# Reading a nanobody interface with an HTH cro/C1-type domain-containing protein

The target was an HTH cro/C1-type domain-containing protein: MRRYDYSKLRGKIKEKLGTEGIFANKIGRTQNFVSKVFNNGTYFGQEDIARSAEILGIPVNEIGIYFFTSEVHKKETLK

The starting nanobody, numbered sequentially along its chain, was: QVQLVESGGGLVQAGGSLRLSCAASGATGGLVLITWFRQAPGKEREFVAAVLFGDGRTTYLPSVKGRFTISRDNAKNTVYLQMSSLKPEDTAVYYCGGLVASLLNSSSPKAYWGQGTQVTVSS

Predicted complex (target, then binder):
């Protein structure tokens, strides 16, 4: 099981598109697929990432921030 | 045209090692991301490991972390997946996927896949 933090991606989706359902439609996926990715039940492929970057206006040098940020664990109030 | 070609697959006994290669051509200075995925018969394609070319960050499927290492050789435009402590559950066709863009601030990368290389781990 992989764990990624998609908070920044989800914020960008809300900002640019309004809903995750619209996002799913625009990348050619179902809302169930996108929900499953955000719950770490499956993975985006390269085509999904490419379409997402184009649709959301994400520069390629920021792909790591949006798609590959590890969930460090919610707490980081403790260093 | 960008092409990704995998090699290094084969048959190996459990506990053994293999090194997969993904050679990129046509994508000289534009590689953004190389990922390894795998797909066993009847299963969905599963992420294995990735390397981001901008900052060199690597990431791994938790079940392979500590056993598999992704690395790159920029001189050969080649990414490697070193697999050790192999298990029968690792049996799959392994695919190299890539994102390519000509400019770092582009938001229009293109995705490519290789043809796959078979890895079979016998018990």
């Amino acid at each position: 099981m992989r764990r990624y933090d998609y908070s920044k991606l989800r914020g960008k989706i809300k900002e640019k598109l309004g809903t995750e359902g619209i996002f799913a439609n625009k990348i050619g996926r179902t809302q169930n697929f996108v929900s499953k990715v955000f719950n770490n039940g499956t993975y985006f492929g390269q085509e999904d990432i490419a379409r997402s970057a184009e649709i959301l206006g994400i520069p390629v040098n920021e792909i790591g921030i949006y798609f590959f940020t590890s969930e460090v664990h919610k707490k980081e109030t403790l260093k | 045209q960008v092409q990704l070609v995998e090699s290094g697959g084969g048959l190996v006994q459990a506990g053994g090692s293999l090194r997969l290669s993904c050679a990129a051509s046509g994508a000289t200075g534009g590689l953004v991301l190389i990922t390894w995925f795998r797909q066993a018969p009847g299963k969905e394609r599963e992420f294995v490991a990735a390397v981001l070319f901008g900052d060199g960050r690597t990431t791994y499927l938790p079940s392979v972390k500590g056993r598999f290492t992704i690395s790159r050789d920029n001189a050969k435009n080649t990414v490697y997946l070193q697999m050790s402590s192999l298990k029968p559950e690792d049996t799959a066709v392994y695919y190299c996927g890539g994102l390519v863009a000509s400019l770092l601030n582009s938001s229009s990368p293109k995705a490519y896949w290789g043809q796959g290389t078979q890895v079979t781990v016998s018990s």

All structures and binding effects here were computed rather than measured, and could be mistaken.

## CDR3 and its backbone contacts

The first step changed binder Ser107 to Thr, giving an interface likely equal to that of the starting design, which was kept. Both residues made a backbone-to-backbone hydrogen bond with target Glu54 and rested against target Gly57. Threonine also reached target Ile58, with no evident benefit.

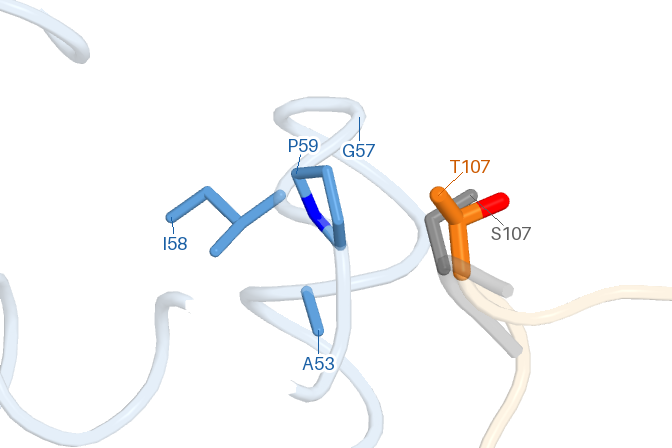
Ser107 to Thr beside target Ala53, Gly57, Ile58 and Pro59, with the old side chain gray, the new one orange and target residues blue. Each close-up shows one of several predicted models, with close polar atoms joined by dashes; the text counts only contacts that most of the models share.

Bearing Asn105 to Tyr, the binder was predicted to bind far less strongly. Asparagine had only grazed target Pro59, and the variant could not be placed reliably. The large ring may have disturbed the loop, but the contacts did not establish a cause.

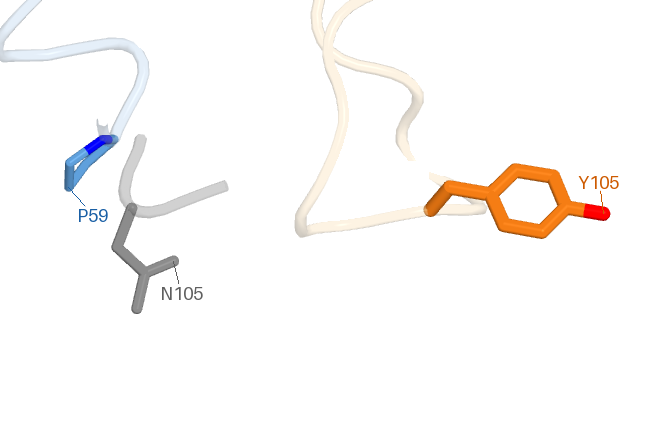
Asn105 to Tyr, overlaid on the earlier pose near target Pro59.

When the binder took on Thr59 to Asn, Gly98 to Phe, Leu104 to Ile and Pro109 to Glu, its predicted engagement was greatly impaired. No dependable pose emerged. Thr59 had hydrogen-bonded to target Tyr4, and Pro109 had sat against target Ala53, Ala50 and Val60. A charge would plausibly suit that nonpolar patch poorly, although any of the four substitutions could have contributed.

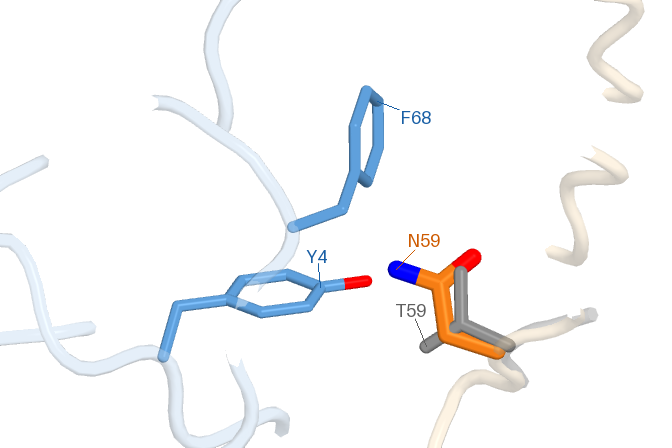
Thr59 to Asn, overlaid on the earlier pose near target Tyr4 and Phe68.

Ser108 to Val was assessed next, and the binder was predicted to underperform the starting design. Serine had lightly touched target Glu54, while the valine variant's placement was uncertain. A branched, nonpolar side chain was perhaps a poor neighbor for that carboxylate.

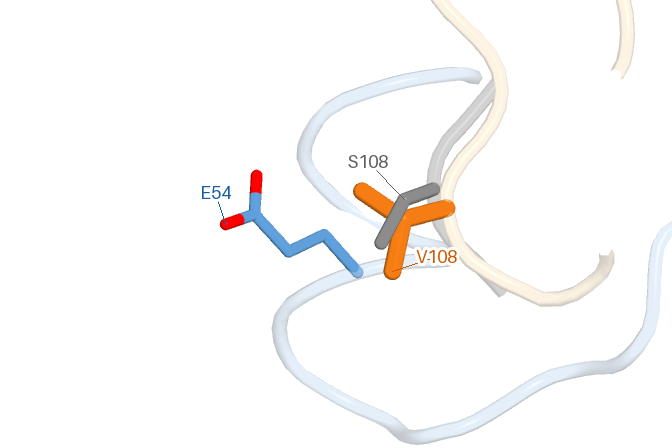
Ser108 to Val beside target Glu54.

## CDR1 and CDR3 around target Phe68 and Val60

Changing Leu33 to Trp in CDR1 gave an interface likely far worse than the starting one. Leucine had packed against target Phe68. The variant had no reliable pose, suggesting that the much larger indole did not fit there.

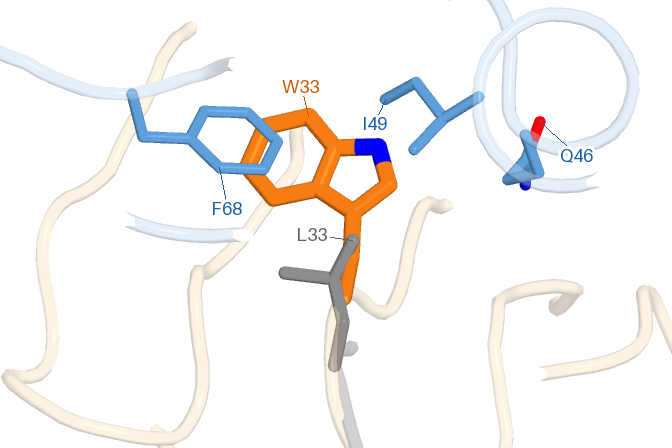
Leu33 to Trp among target Gln46, Ile49 and Phe68.

With Leu103 to Pro, Asn105 to Ser, Ser106 to Pro and Ser107 to Thr, modelled binding strength was about unchanged, so the starting design remained the best design so far. Positions 103 and 105 gave up only marginal contacts, while Thr107 added packing against target Ile58 and Pro59. Pro106 kept the backbone hydrogen bond with target Val60, as proline can through its carbonyl despite lacking an amide hydrogen.

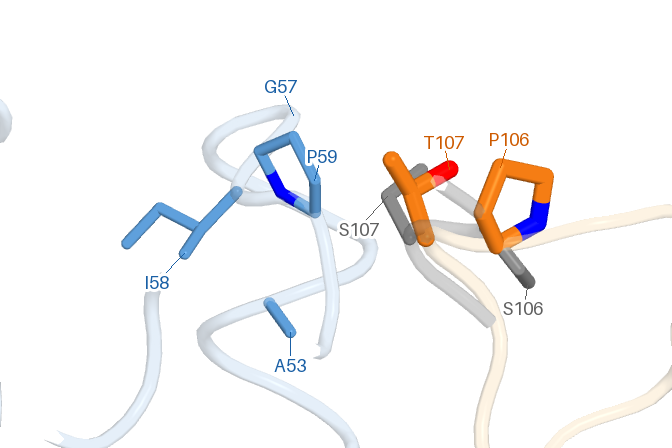
Ser106 to Pro and Ser107 to Thr beside target Ala53, Gly57, Ile58 and Pro59.

## CDR2 and the target's aromatic patch

When the binder took on Thr59 to Arg, its predicted engagement was enhanced, and the substitution was carried forward. Threonine had contacted target Tyr4 and Phe68. Arginine lay against target Tyr4, Tyr43 and Phe68, and hydrogen-bonded to target Tyr6 and the backbone of target Phe67. Its length and flat, polar tip probably let it cover the rings while reaching hydrogen-bond partners beyond them.

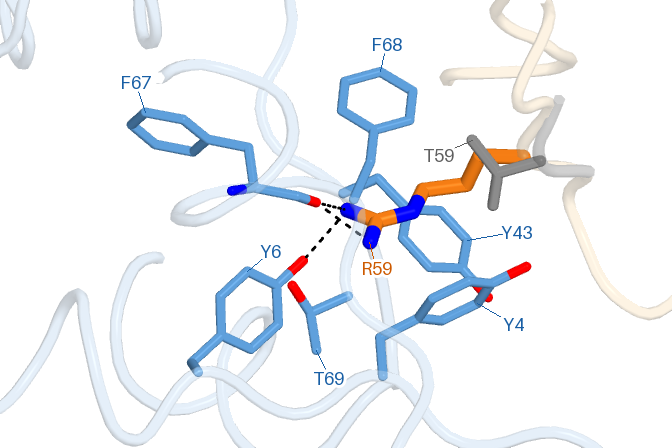
Thr59 to Arg, with the old binder overlaid on the new pose, near target Tyr4, Tyr6, Tyr43, Phe67 and Phe68.

Thr35 to Tyr, Arg59 to Met and Ser106 to Ile were assessed together; the binder was predicted to perform like the best design so far and was not adopted. Methionine kept the aromatic packing but lost arginine's hydrogen bonds. Tyr35 traded a hydrogen bond to target Gln46 for one to the backbone of target Phe44 and packed more broadly, while Ile106 reached target Pro59. Gains and losses may have cancelled.

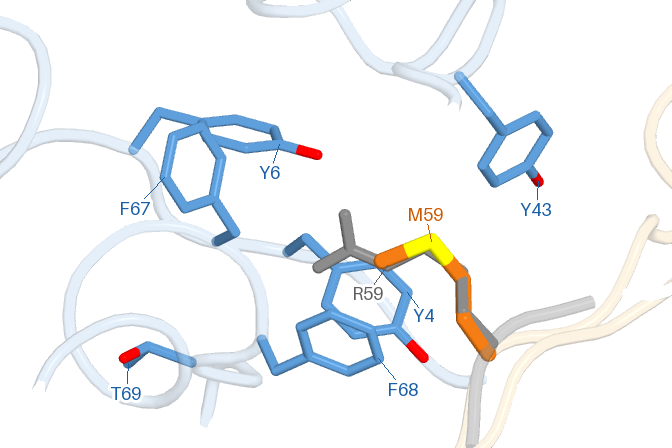
Arg59 to Met near target Tyr4, Tyr6, Tyr43 and Phe68.

Combining Arg59 to Ser, Leu99 to Met, Leu104 to Glu and Asn105 to His gave an interface likely far worse than that of the best design so far. The variant could not be positioned with confidence. Serine was presumably too short to span the aromatic patch, but Leu99, which had packed against target Ile49 and Ala50, was also replaced, and no single cause could be isolated.

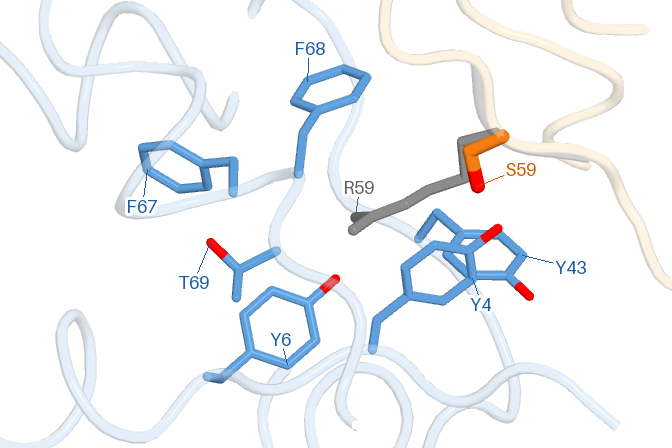
Arg59 to Ser, overlaid on the earlier pose near target Tyr4, Tyr6, Tyr43 and Phe68.

## CDR3 beside target Glu54

Bearing Gly98 to Asp, Ser106 to Thr, Ser107 to Asp and Ala111 to Gly, the binder was expected to bind far less strongly. No trustworthy pose was found. Gly98 had been near target Gln46, Ser107 beside target Glu54, and Ala111 against target Gln46 and Glu47. Adding negative charges near this acidic surface may have caused repulsion, and glycine would have offered less packing.

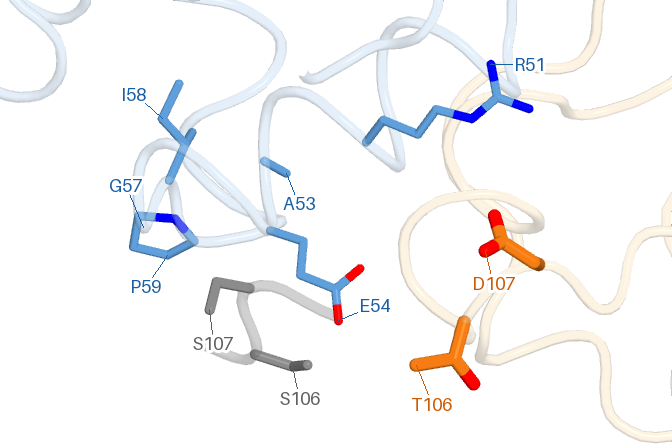
Ser106 to Thr and Ser107 to Asp, overlaid on the earlier pose near target Glu54, Gly57 and Pro59.

When the binder took on Ser106 to Pro, Ser107 to Thr and Ser108 to Arg, its predicted engagement was enhanced, and all three were kept. The backbone bonds with target Val60 and Glu54 persisted, Thr107 added packing on target Ile58 and Pro59, and Arg108 formed a salt bridge with target Glu54. The first two substitutions had appeared in an earlier neutral combination, making the salt bridge an attractive but unisolated explanation. Binder Arg59 lost its bond to target Tyr6, which therefore seemed dispensable.

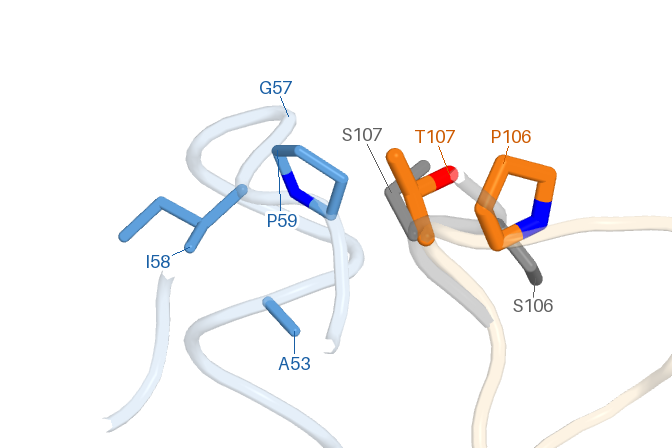
Ser106 to Pro and Ser107 to Thr near target Ala53, Gly57, Ile58 and Pro59.

## The aromatic patch and CDR3 packing

Arg59 to Leu, Leu99 to Phe and Pro109 to Lys were assessed next, and the binder was predicted to fall far short of the best design so far. Its placement was unresolved. All three original residues had made packing contacts, so several explanations remained open. As with the earlier glutamate, lysine at 109 would have put a charge against target Ala50, Ala53 and Val60.

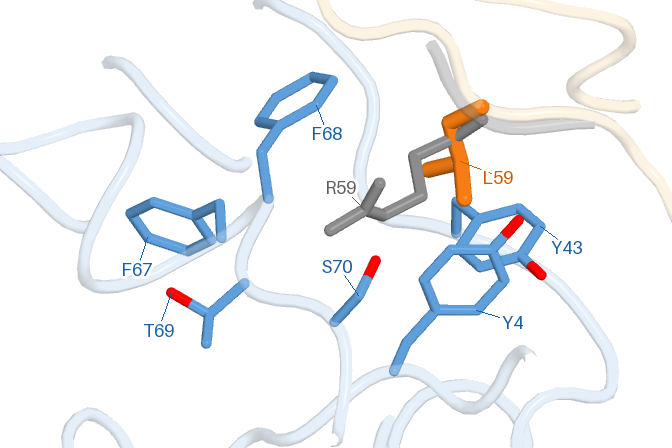
Arg59 to Leu, overlaid on the earlier pose near target Tyr4, Tyr43 and Phe68.

Changing Gly29 to Phe, Arg59 to Thr and Pro106 to Asp gave an interface likely worse than that of the best design so far. Position 29 made no lasting contact either way. Asp106 kept the backbone bond with target Val60, and binder Leu104 gained backbone bonds nearby. Thr59, however, retained only target Tyr4, losing target Tyr43 and Phe68, a plausible cost given the earlier single substitution there.

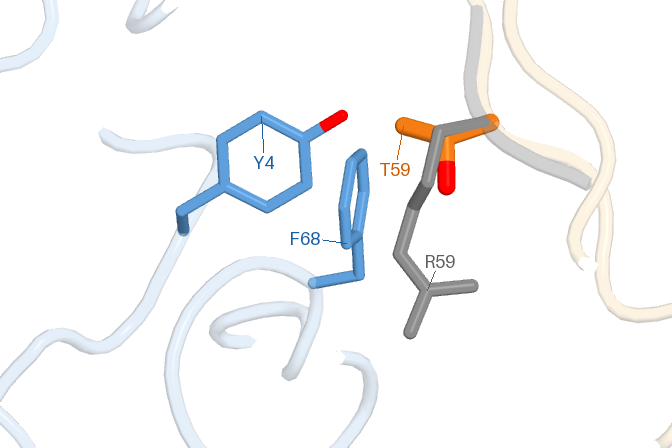
Arg59 to Thr, with the old binder overlaid on the new pose, near target Tyr4 and Phe68.

## The target helices carrying Gln46 and Val60

With Ala111 to Thr, the binder was predicted to bind with about the same strength, and alanine stayed. Both side chains lay against target Gln46 and Glu47, so the larger one found no new partner.

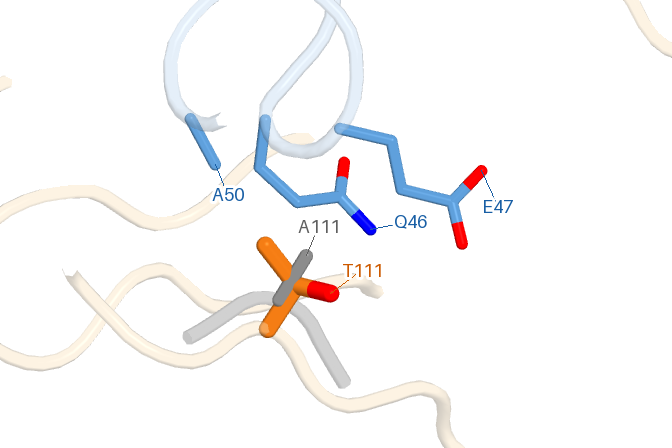
Ala111 to Thr beside target Gln46, Glu47 and Ala50.

When the binder took on Phe53 to Ile, Arg57 to Ser, Ser102 to Val and Ala111 to Thr, its predicted engagement was enhanced, and all four were carried forward. The direct contacts did not explain this. Positions 53 and 102 had no stable target partner, Thr111 had been neutral alone, and Ser57 lost arginine's hydrogen bonds to the backbone of target Gly64 and Phe68. Binder Val32 and Leu52 newly packed against target Ile63, and binder Thr35 against target Gln46, so the nanobody may have settled more snugly.

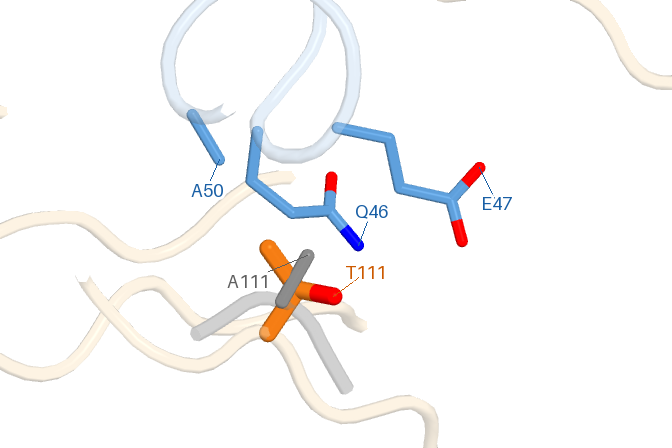
Ala111 to Thr near target Gln46, Glu47 and Ala50.

Ala101 to Leu was then assessed, and the binder was predicted to underperform the best design so far. Leucine turned a glancing contact with target Val60 into real packing, but binder Val32 lost target Ile63, and binder Thr35 lost its hydrogen bond and packing with target Gln46. The added bulk may have pushed CDR1 away.

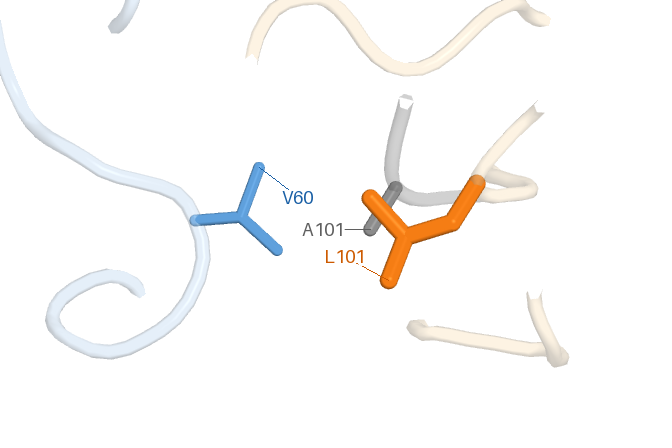
Ala101 to Leu beside target Val60.

Combining Gly98 to Tyr, Pro106 to Ile, Arg108 to Lys and Pro109 to Thr gave an interface likely far worse than that of the best design so far. Lys108 preserved the salt bridge, and Tyr98 still only skimmed target Gln46. Ile106 lost packing on target Pro59, Thr109 scarcely reached target Ala50 and Val60, and binder Val32 and Leu52 lost target Ile63. The salt bridge apparently could not make up for the loosened packing.

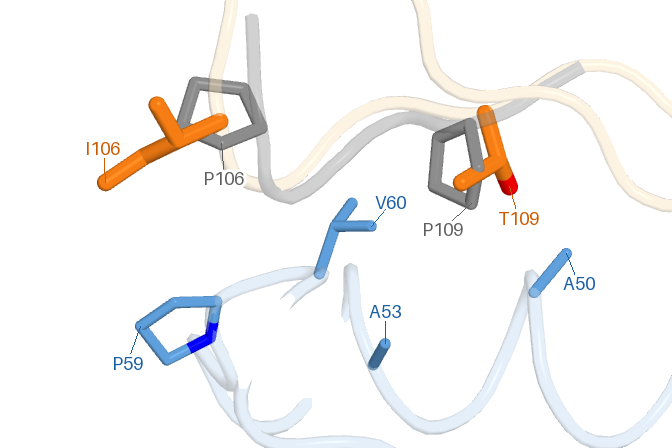
Pro106 to Ile and Pro109 to Thr near target Ala50, Ala53, Pro59 and Val60.

## The whole interface

The best design overall carried Phe53 to Ile, Arg57 to Ser, Thr59 to Arg, Ser102 to Val, Ser106 to Pro, Ser107 to Thr, Ser108 to Arg and Ala111 to Thr. It was predicted to bind far better than the start, with moderate confidence in its modelled interface.

Its sequence was: QVQLVESGGGLVQAGGSLRLSCAASGATGGLVLITWFRQAPGKEREFVAAVLIGDGSTRYLPSVKGRFTISRDNAKNTVYLQMSSLKPEDTAVYYCGGLVAVLLNPTRPKTYWGQGTQVTVSS

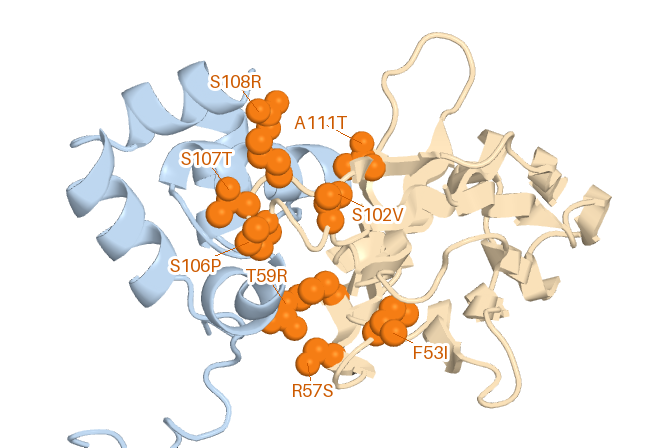
The final complex, with the target pale blue, the binder pale orange and the substituted side chains as orange spheres.

The predictions favored a long side chain at binder position 59, preferably arginine, spanning target Tyr4, Tyr43 and Phe68. In CDR3 they favored backbone hydrogen bonds from 106 and 107 to target Val60 and Glu54, compatible with proline and threonine, together with arginine at 108 facing target Glu54. They also favored retaining Pro109 and Leu99 against the nonpolar surface around target Ala50, Leu33 against target Phe68, and a hydrogen-bonding residue at 35.

They disfavored added bulk at binder positions 33, 101 and 105, and valine at 108. Short residues at 59, acidic additions to CDR3 and replacements of Gly98, Leu99 or Pro109 also looked unfavorable, although most of that evidence came from combined substitutions.